Interviewer: The target is ApaG from Flavobacteriia, described as a Co2+/Mg2+ efflux protein, and the binder is a nanobody; each chain is numbered sequentially.
Target sequence: MTRKTINNIKISVKTNFRDDVSDVNHGSYLYNYRIVIQNLGINEIQLLRRYWKIEHLNHGASIVSGEGVVGEQPILQQNEVFAYMSGCQMIAPIGRMSGYYTFKDLVTGEVFPVEIPAFQLVYPAIMN
Starting nanobody, the current lead: QVQLQESGGGLVQPGGSLRLSCSASGSILSILRAGWYRQALGKQRELVANIGSFDNTSYIDSVKGRFTISRDNAKNMVYLQMNSLKPEDTAVYFCNAVLLAYGELDDIAKYWGQGTQVTVSS

Predicted starting complex, target first:
């Protein structure tokens, strides 16, 4: 579990290797990642966009960006939690995801980035 | 409910071309991996080509340079362009996809189509 709080927004990340849908013999390593976002501030906020940098050890990096997460732009009141699960394919047995969300403070109109805590995606069989 | 449906198979002469299509229907958030497998009579199903979420592709050696996998995410379609077909390419071709679907607990699952016959005969 990796977590970080910036601008009173807490972001927690858990990852899970999906052996049932991976095909490691053909370089396909699939993971879920579960994100929990909590608004610890007093103002209502809305998640607008995501930006991901996805690094594949010895295979370069990719950028994924777009509006919302899992088809939503959730609005969070004070102390409200939004959780979602998504997935990615790695083409190497070791990788890393990092990035940020763009939020809007719906009271002030300010738009600001919140860093997503970086996390590694490691194929379990190489861990030892 | 997510379903995969192949089309575009048929009878073709050696040296000919076919384009297979795989349509994914249902509540789909993303295609994380898609591929084409084939099964010749009396043989085990084998991978032919894969395409990942960043359009990274791989092919078995026997089809490299002749087959091209591609996709259209806006239409939830996966394609296999098969050129310079040989009798040994005769098989039932199956679409396989690993999808993130919503309304099913937003989870990852693997799906198979029913297959489409490709016959290359002299």
């Amino acid at each position: 579990m990796t977590r970080k709080t910036i601008n009173n927004i807490k972001i927690s990340v858990k990852t899970n290797f999906r052996d049932d849908v991976s095909d490691v013999n053909h370089g396909s390593y699939l993971y879920n990642y579960r994100i929990v976002i909590q608004n610890l501030g007093i103002n209502e906020i809305q998640l607008l966009r995501r930006y991901w940098k996805i690094e594949h050890l010895n295979h370069g990096a990719s950028i994924v960006s777009g509006e919302g997460v899992v088809g939503e732009q959730p609005i969070l009141q004070q102390n409200e939690v939004f959780a979602y699960m998504s997935g990615c394919q790695m083409i190497a047995p070791i990788g890393r995801m990092s990035g940020y969300y763009t939020f809007k403070d719906l009271v002030t109109g300010e738009v600001f980035p919140v860093e997503i805590p970086a996390f590694q995606l490691v194929y379990p069989a190489i861990m030892n | 409910q997510v379903q995969l449906q192949e089309s575009g198979g048929g009878l073709v002469q050696p040296g000919g071309s076919l384009r297979l299509s795989c349509s994914a229907s249902g509540s789909i958030l993303s295609i994380l991996r898609a591929g084409w497998y084939r099964q010749a009579l009396g043989k085990q199903r084998e991978l032919v080509a894969n395409i990942g979420s960043f359009d990274n592709t791989s092919y078995i050696d026997s089809v490299k340079g002749r087959f091209t996998i591609s996709r259209d995410n806006a239409k939830n379609m996966v394609y296999l362009q098969m050129n310079s077909l040989k009798p040994e390419d005769t098989a039932v071709y199956f679409c396989n996809a690993v999808l993130l679907a919503y309304g099913e607990l937003d989870d990852i699952a693997k799906y198979w189509g029913q297959g489409t016959q490709v016959t290359v005969s002299s």
All the structures and binding outcomes we discuss come from computer models; none has been measured.

Interviewer: Any predicted binding penalty from L32P/D106W?

Designer: In the lead, the binder's L32, in CDR1, packs against the target's G87, while D106, in CDR3, makes only slight contact with the target's M85. Yes, a predicted penalty, so the lead stays. The model gives no reliable pose for the variant, so its contacts can't explain the result. Proline may stiffen CDR1 and tryptophan adds bulk to CDR3, but the pair can't be separated.

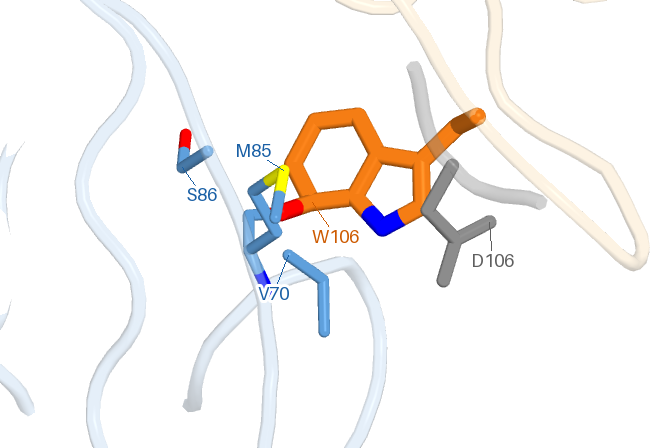
Close-up of D106W, with the old side chain in gray, the new one in orange and target residues V70, M85 and S86 in blue. Only one of the repeated predictions is pictured each time, with dashes for its possible hydrogen bonds; the text follows the consensus of the predictions, so the two can differ.

Interviewer: I wonder if you could help me understand the effect of A109P on how well the binder is predicted to recognise the target.

Designer: A109 sits late in CDR3 and only grazes the target's V21. Predicted recognition suffers badly, and the lead is unchanged. No dependable pose comes back. So little contact is at stake that the likelier problem is proline's rigid ring restricting the loop, though that is an inference.

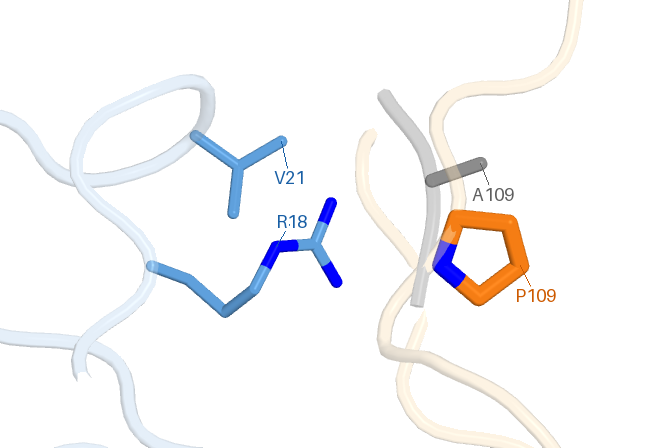
Close-up of A109P beside target residues R18 and V21.

Interviewer: Is the L32V/I108Q variant an improvement over the current lead for predicted binding?

Designer: L32 packs on the target's G87. I108, in CDR3, packs on V21 and N32 of the target, and its backbone hydrogen-bonds to R18. No, it's a predicted step backward, and the lead stays. The new pose is too uncertain to read. Valine is smaller than leucine and glutamine is more polar than isoleucine, so lost greasy contact is a plausible cause, but the blame can't be divided.

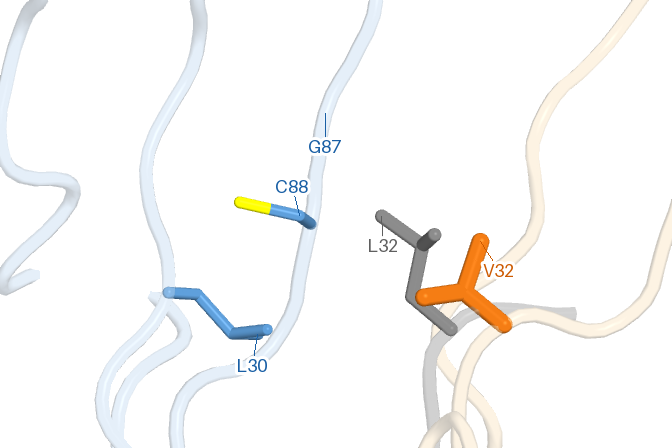
Close-up of L32V, laid onto the earlier design's pose, with target residues L30, G87 and C88.

Interviewer: Any predicted binding penalty from R33N/N56R?

Designer: R33, in CDR1, hydrogen-bonds through its side chain to the target's S28 and to the backbone of V21, and also packs on S28. N56, in CDR2, lightly touches the target's Q89 and I91. Yes, a large predicted penalty; the lead holds. There is no confident set of new contacts. Asparagine is shorter than arginine and uncharged, so it may not replace both hydrogen bonds, but this design alone can't say which mutation does the harm.

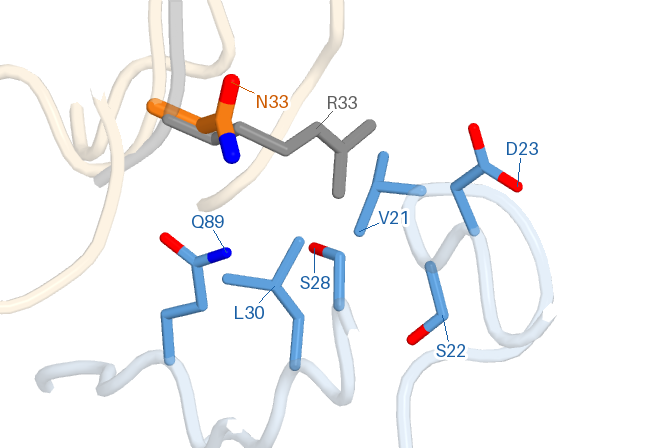
Close-up of R33N, with target residues V21, S22, D23, S28, L30 and Q89.

Interviewer: I wonder if you could help me understand the effect of V98I on predicted recognition of the target.

Designer: V98, in CDR3, packs on the target's V21 and L30. Predicted recognition suffers, and V98 stays in the lead. The model doesn't settle on a pose it trusts. Isoleucine is just as greasy but slightly larger, so the space here may be too tight for it.

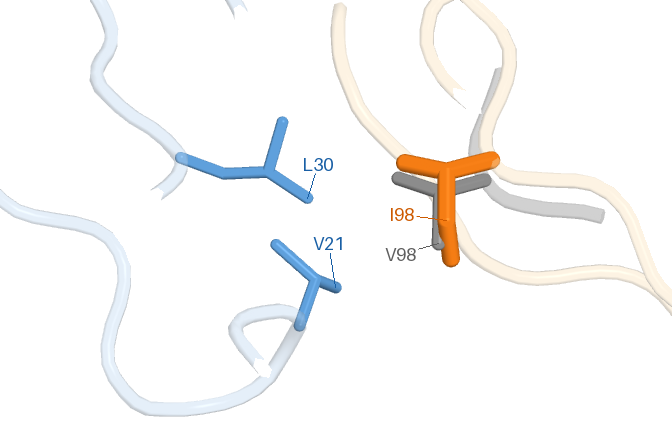
Close-up of V98I beside target residues V21 and L30.

Interviewer: Is the D107L variant an improvement over the current lead for predicted binding?

Designer: D107, in CDR3, forms a salt bridge with the target's R18. No, it's a long step backward in the predictions, so the lead keeps D107. The variant's contacts can't be read with any confidence. Leucine probably fails because it puts a greasy side chain, with no polar group, where the aspartate faced a charged arginine.

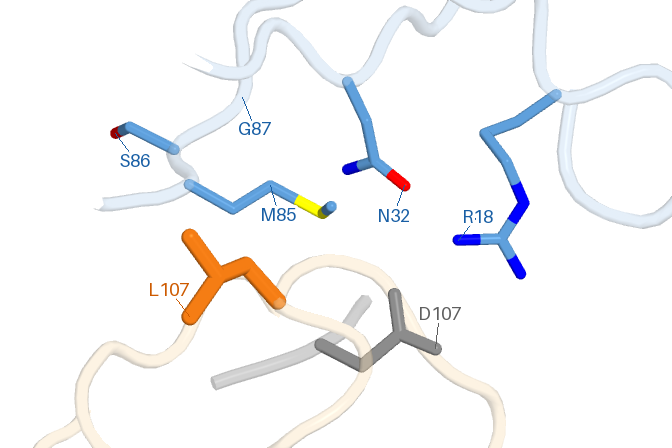
Close-up of D107L, with target residues R18, N32, M85, S86 and G87.

Interviewer: Any predicted binding penalty from I108R?

Designer: I108 packs on the target's V21 and N32 and makes its backbone hydrogen bond to R18. Yes, a large predicted penalty, and I108 remains. No pose is reliable enough to show what replaces those contacts. A likely reason is that arginine brings a positive charge close to the target's own R18, in place of a greasy side chain.

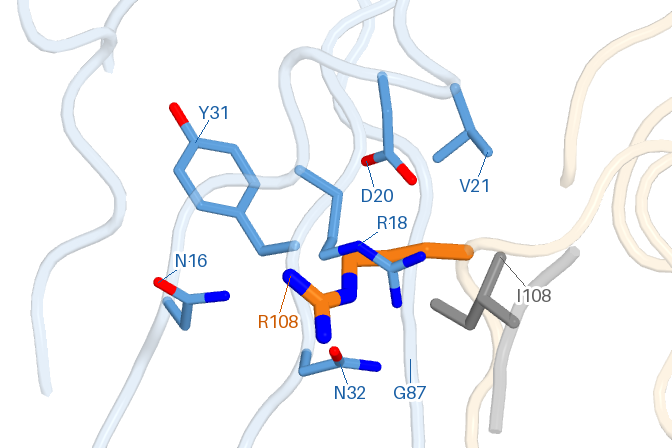
Close-up of I108R, laid onto the earlier design's pose, with target residues N16, R18, D20, V21, Y31, N32 and G87.

Interviewer: I wonder if you could help me understand the effect of F54S on predicted recognition of the target.

Designer: The binder's F54, in CDR2, packs on the target's I54, H56, S62 and V64. Predicted recognition looks essentially the same, so F54 stays in the lead. Serine keeps only faint contact with H56 and S62. The phenylalanine's broad contact therefore seems to contribute little; the contacts don't show what makes up for its loss.

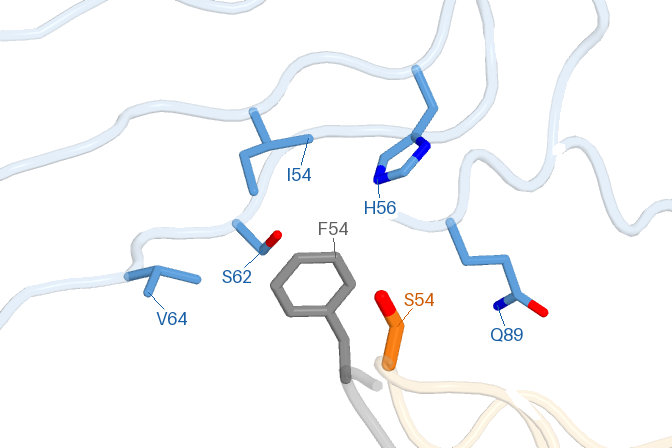
Close-up of F54S, with target residues I54, H56, S62, V64 and Q89.

Interviewer: Is the D107N variant an improvement over the current lead for predicted binding?

Designer: This is the position whose aspartate forms the salt bridge with the target's R18. No, it's predicted to be on par, and the aspartate is retained. N107 gives up the salt bridge but packs on the target's M85 and hydrogen-bonds to that residue's backbone. Remaining polar may be what lets asparagine compensate where leucine could not.

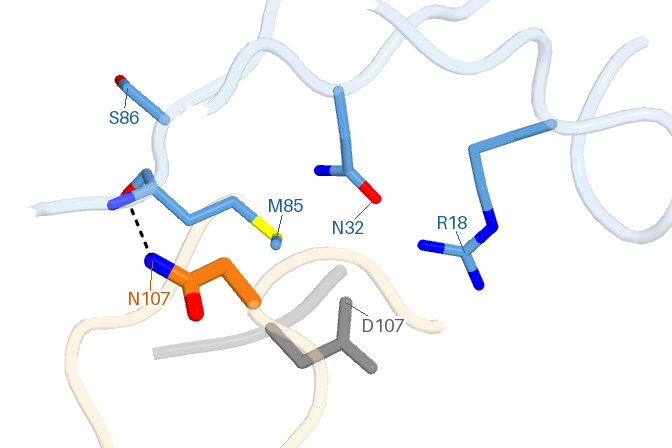
Close-up of D107N, with target residues R18, N32, M85 and S86.

Interviewer: Any predicted binding penalty from I108Y?

Designer: I108 still has its packing on the target's V21 and N32 and its backbone hydrogen bond to R18. Yes, a large predicted penalty; the lead keeps isoleucine. Again the modelled pose is not trustworthy. Tyrosine is aromatic and much bulkier, so it may simply be too large for a space that suits isoleucine.

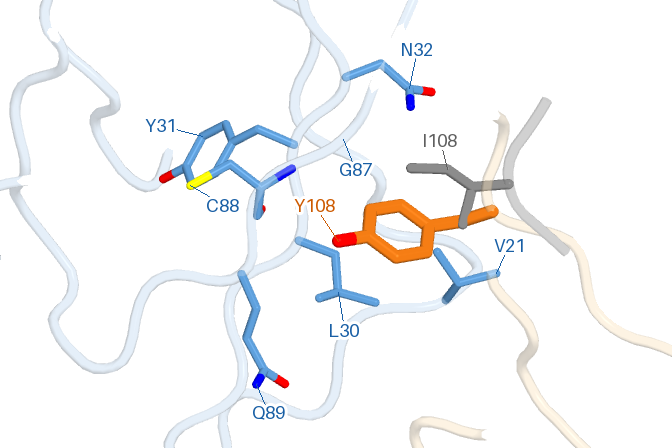
Close-up of I108Y, with target residues V21, L30, Y31, N32, G87, C88 and Q89.

Interviewer: I wonder if you could help me understand the effect of S58N on predicted recognition of the target.

Designer: S58, at the end of CDR2, has no steady contact with the target. Predicted recognition improves, and S58N becomes the current lead. N58 now packs on the target's H26, although I108 loses its packing on N32. Asparagine's larger polar side chain probably reaches a neighbour that serine was too short to touch.

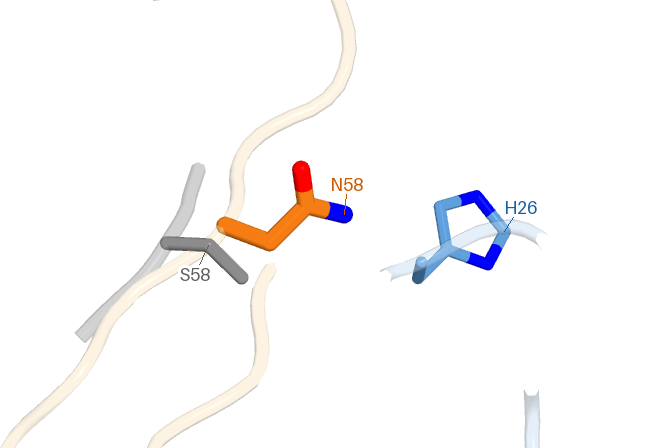
Close-up of S58N beside target residue H26.

Interviewer: Is the N56R variant, now made on the S58N background, an improvement over the current lead for predicted binding?

Designer: In this lead, N56 hydrogen-bonds to the target's Q89 and packs on I91. No, it's a predicted step backward, so N56 stays. R56 keeps the I91 packing but loses the hydrogen bond. Nearby, L32 and S53 gain hydrogen bonds to Q89 and F54 reaches I91, while L32 lets go of G87 and C88 and L47 lets go of H26. The lost packing may outweigh the gains.

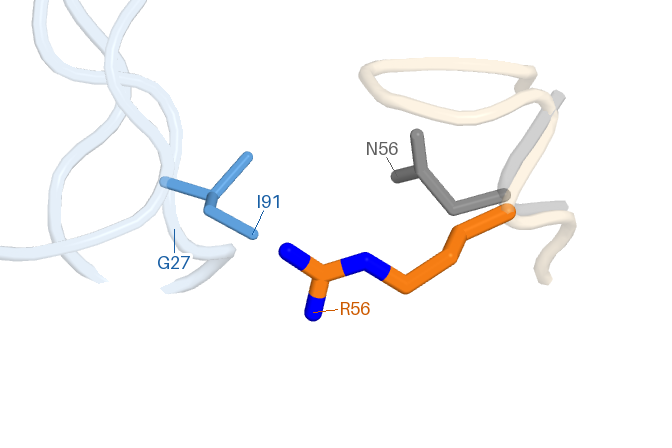
Close-up of N56R, with the old binder laid onto the new pose, beside target residues G27 and I91.

Interviewer: Any predicted binding penalty from F54L/D106N?

Designer: The binder's F54 packs on the target's I54, H56 and S62, and D106 just brushes M85. None; it's a predicted bonus, and both mutations join S58N in the current lead. L54 packs on H56 and I91, N106 packs on V70, and I108 regains N32. Leucine is smaller than phenylalanine but still greasy, which may suit I91; even so, the gain belongs to the pair, not to either mutation alone.

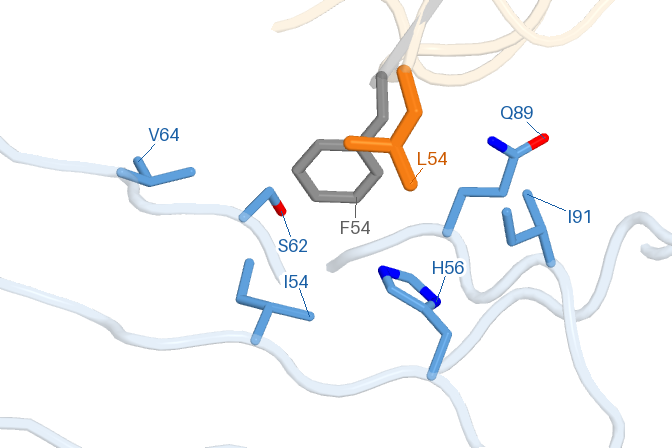
Close-up of F54L, with target residues I54, H56, S62, V64, Q89 and I91.

Interviewer: I wonder if you could help me understand the effect of G52L on predicted recognition of the target.

Designer: G52, in CDR2, has no side chain beyond a hydrogen and hardly meets the target's Q89. Predicted recognition improves greatly, and G52L enters the current lead. L52 packs on S28, Q89 and I91. Around it, L32 and S53 gain hydrogen bonds to Q89 and L54 reaches G60, at the cost of L32's contact with C88, N56's hydrogen bond to Q89 and I108's packing on R18. The likely reason is that leucine supplies greasy surface where glycine had none.

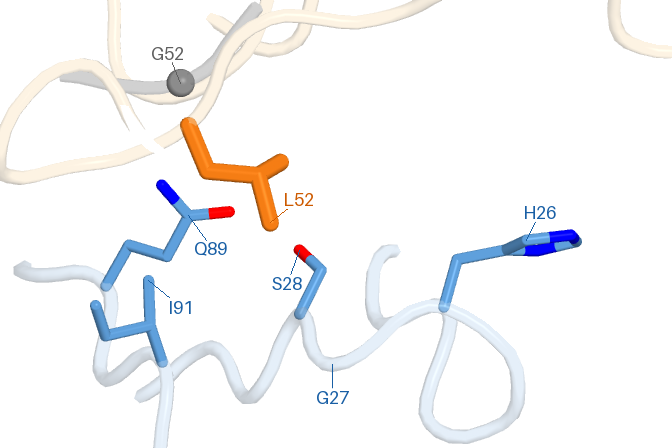
Close-up of G52L, with target residues H26, G27, S28, Q89 and I91.

Interviewer: Is the R33N variant, this time without a partner, an improvement over the current lead for predicted binding?

Designer: R33 still hydrogen-bonds to the target's S28 and to the backbone of V21. No, it's a predicted step backward, and the arginine stays. N33 keeps the hydrogen bond to S28 and packs on Q89, but loses the one to V21. N58 also loses its hydrogen bond to the backbone of H26. Asparagine's shorter side chain probably can't cover all that arginine does.

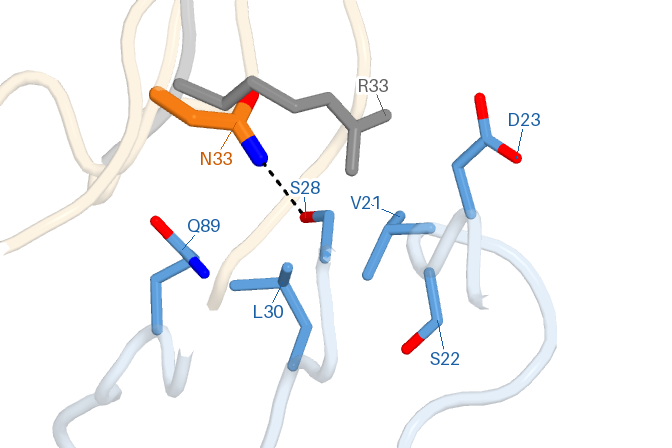
Close-up of R33N in the later design, with target residues V21, S22, D23, S28, L30 and Q89.

Interviewer: Any predicted binding penalty from N56R on this newer background?

Designer: N56 now packs on the target's I91 without its former hydrogen bond to Q89. None, and no predicted bonus either, so the lead keeps asparagine. R56 still packs on I91 and adds a hydrogen bond to its backbone, while S53 loses its hydrogen bond to the backbone of Q89. That exchange may roughly balance out.

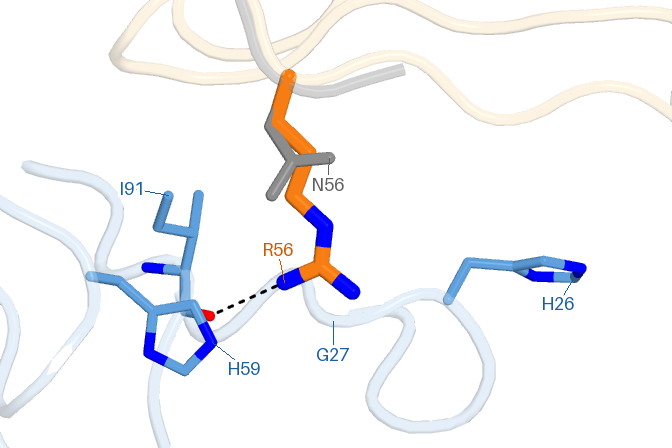
Close-up of N56R in the later design, with target residues H26, G27, H59 and I91.

Interviewer: I wonder if you could help me understand the effect of S53P on predicted recognition of the target.

Designer: S53, in CDR2, hydrogen-bonds through its side chain to both the side chain and the backbone of the target's Q89. Predicted recognition suffers badly, and S53 stays. P53 packs on Q89 and I91, but both hydrogen bonds are gone, and L52 no longer packs on Q89. Proline's side chain has no polar group to replace serine's hydroxyl, which probably accounts for much of the loss.

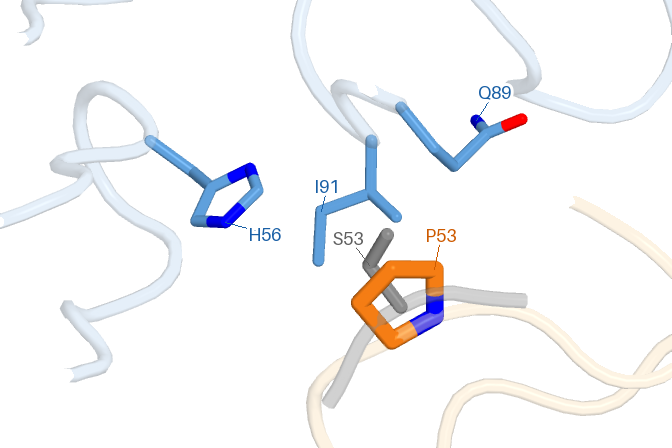
Close-up of S53P, with target residues H56, Q89 and I91.

Interviewer: Is the E104P variant an improvement over the current lead for predicted binding?

Designer: E104, in CDR3, has no steady contact with the target. No, it's predicted to be on par, and the lead keeps E104. P104 doesn't touch the target either. L32 regains C88 while I108 loses G87, a small exchange. With no contact at stake, a neutral result is unsurprising.

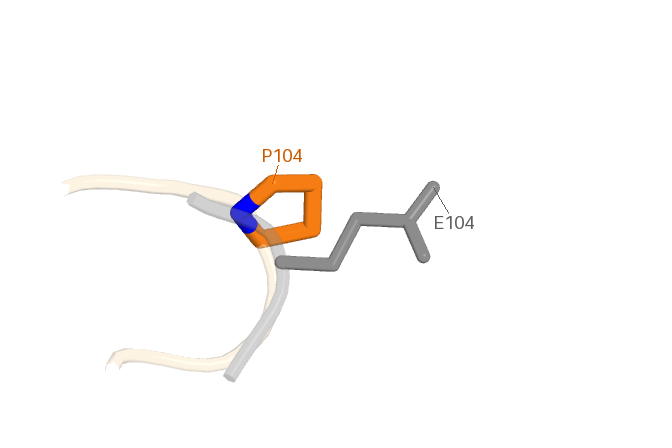
Close-up of E104P, with no target residue near enough to be drawn.

Interviewer: Which design stands as the overall best?

Designer: The one carrying G52L/F54L/S58N/D106N, predicted to bind far better than the start.
Final nanobody: QVQLQESGGGLVQPGGSLRLSCSASGSILSILRAGWYRQALGKQRELVANILSLDNTNYIDSVKGRFTISRDNAKNMVYLQMNSLKPEDTAVYFCNAVLLAYGELNDIAKYWGQGTQVTVSS

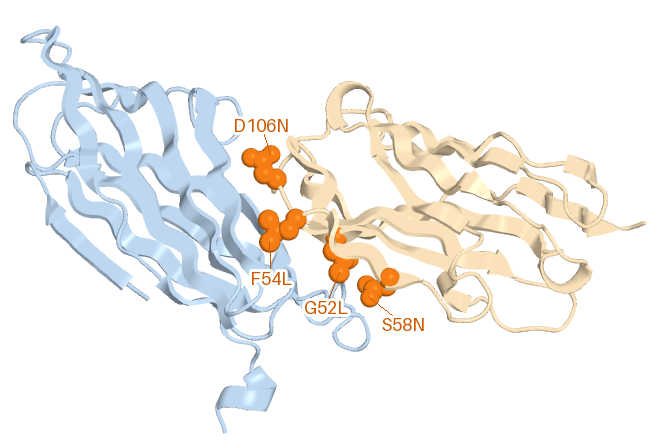
The whole final complex, with the target in pale blue, the binder in pale orange and the side chains that differ from the start as orange spheres.

Interviewer: What does this target want from a binder?

Designer: The predictions favor a greasy CDR2 with polar anchors around it. Leucine at 52 has the clearest support, packing on the target's S28, Q89 and I91. Serine at 53 should stay to hydrogen-bond with Q89, and proline should be avoided there. Asparagine at 58 is favored for reaching H26. Leucine at 54 looks useful, but it was tested only alongside D106N, so the credit is shared.

In CDR1, the predictions favor keeping R33, whose long side chain reaches both S28 and the backbone of V21. L32 is best left alone, though its replacements were tried only in pairs.

In CDR3, they favor compact, greasy side chains: valine at 98 and isoleucine at 108, where arginine and tyrosine both do badly. Position 107, near R18, wants a polar side chain; aspartate and asparagine come out level, while leucine fails. Proline is one to avoid at 109, yet 104 tolerates it. Position 56 depends on its surroundings: arginine there is worse in one background and neutral in another, so asparagine is the safer choice.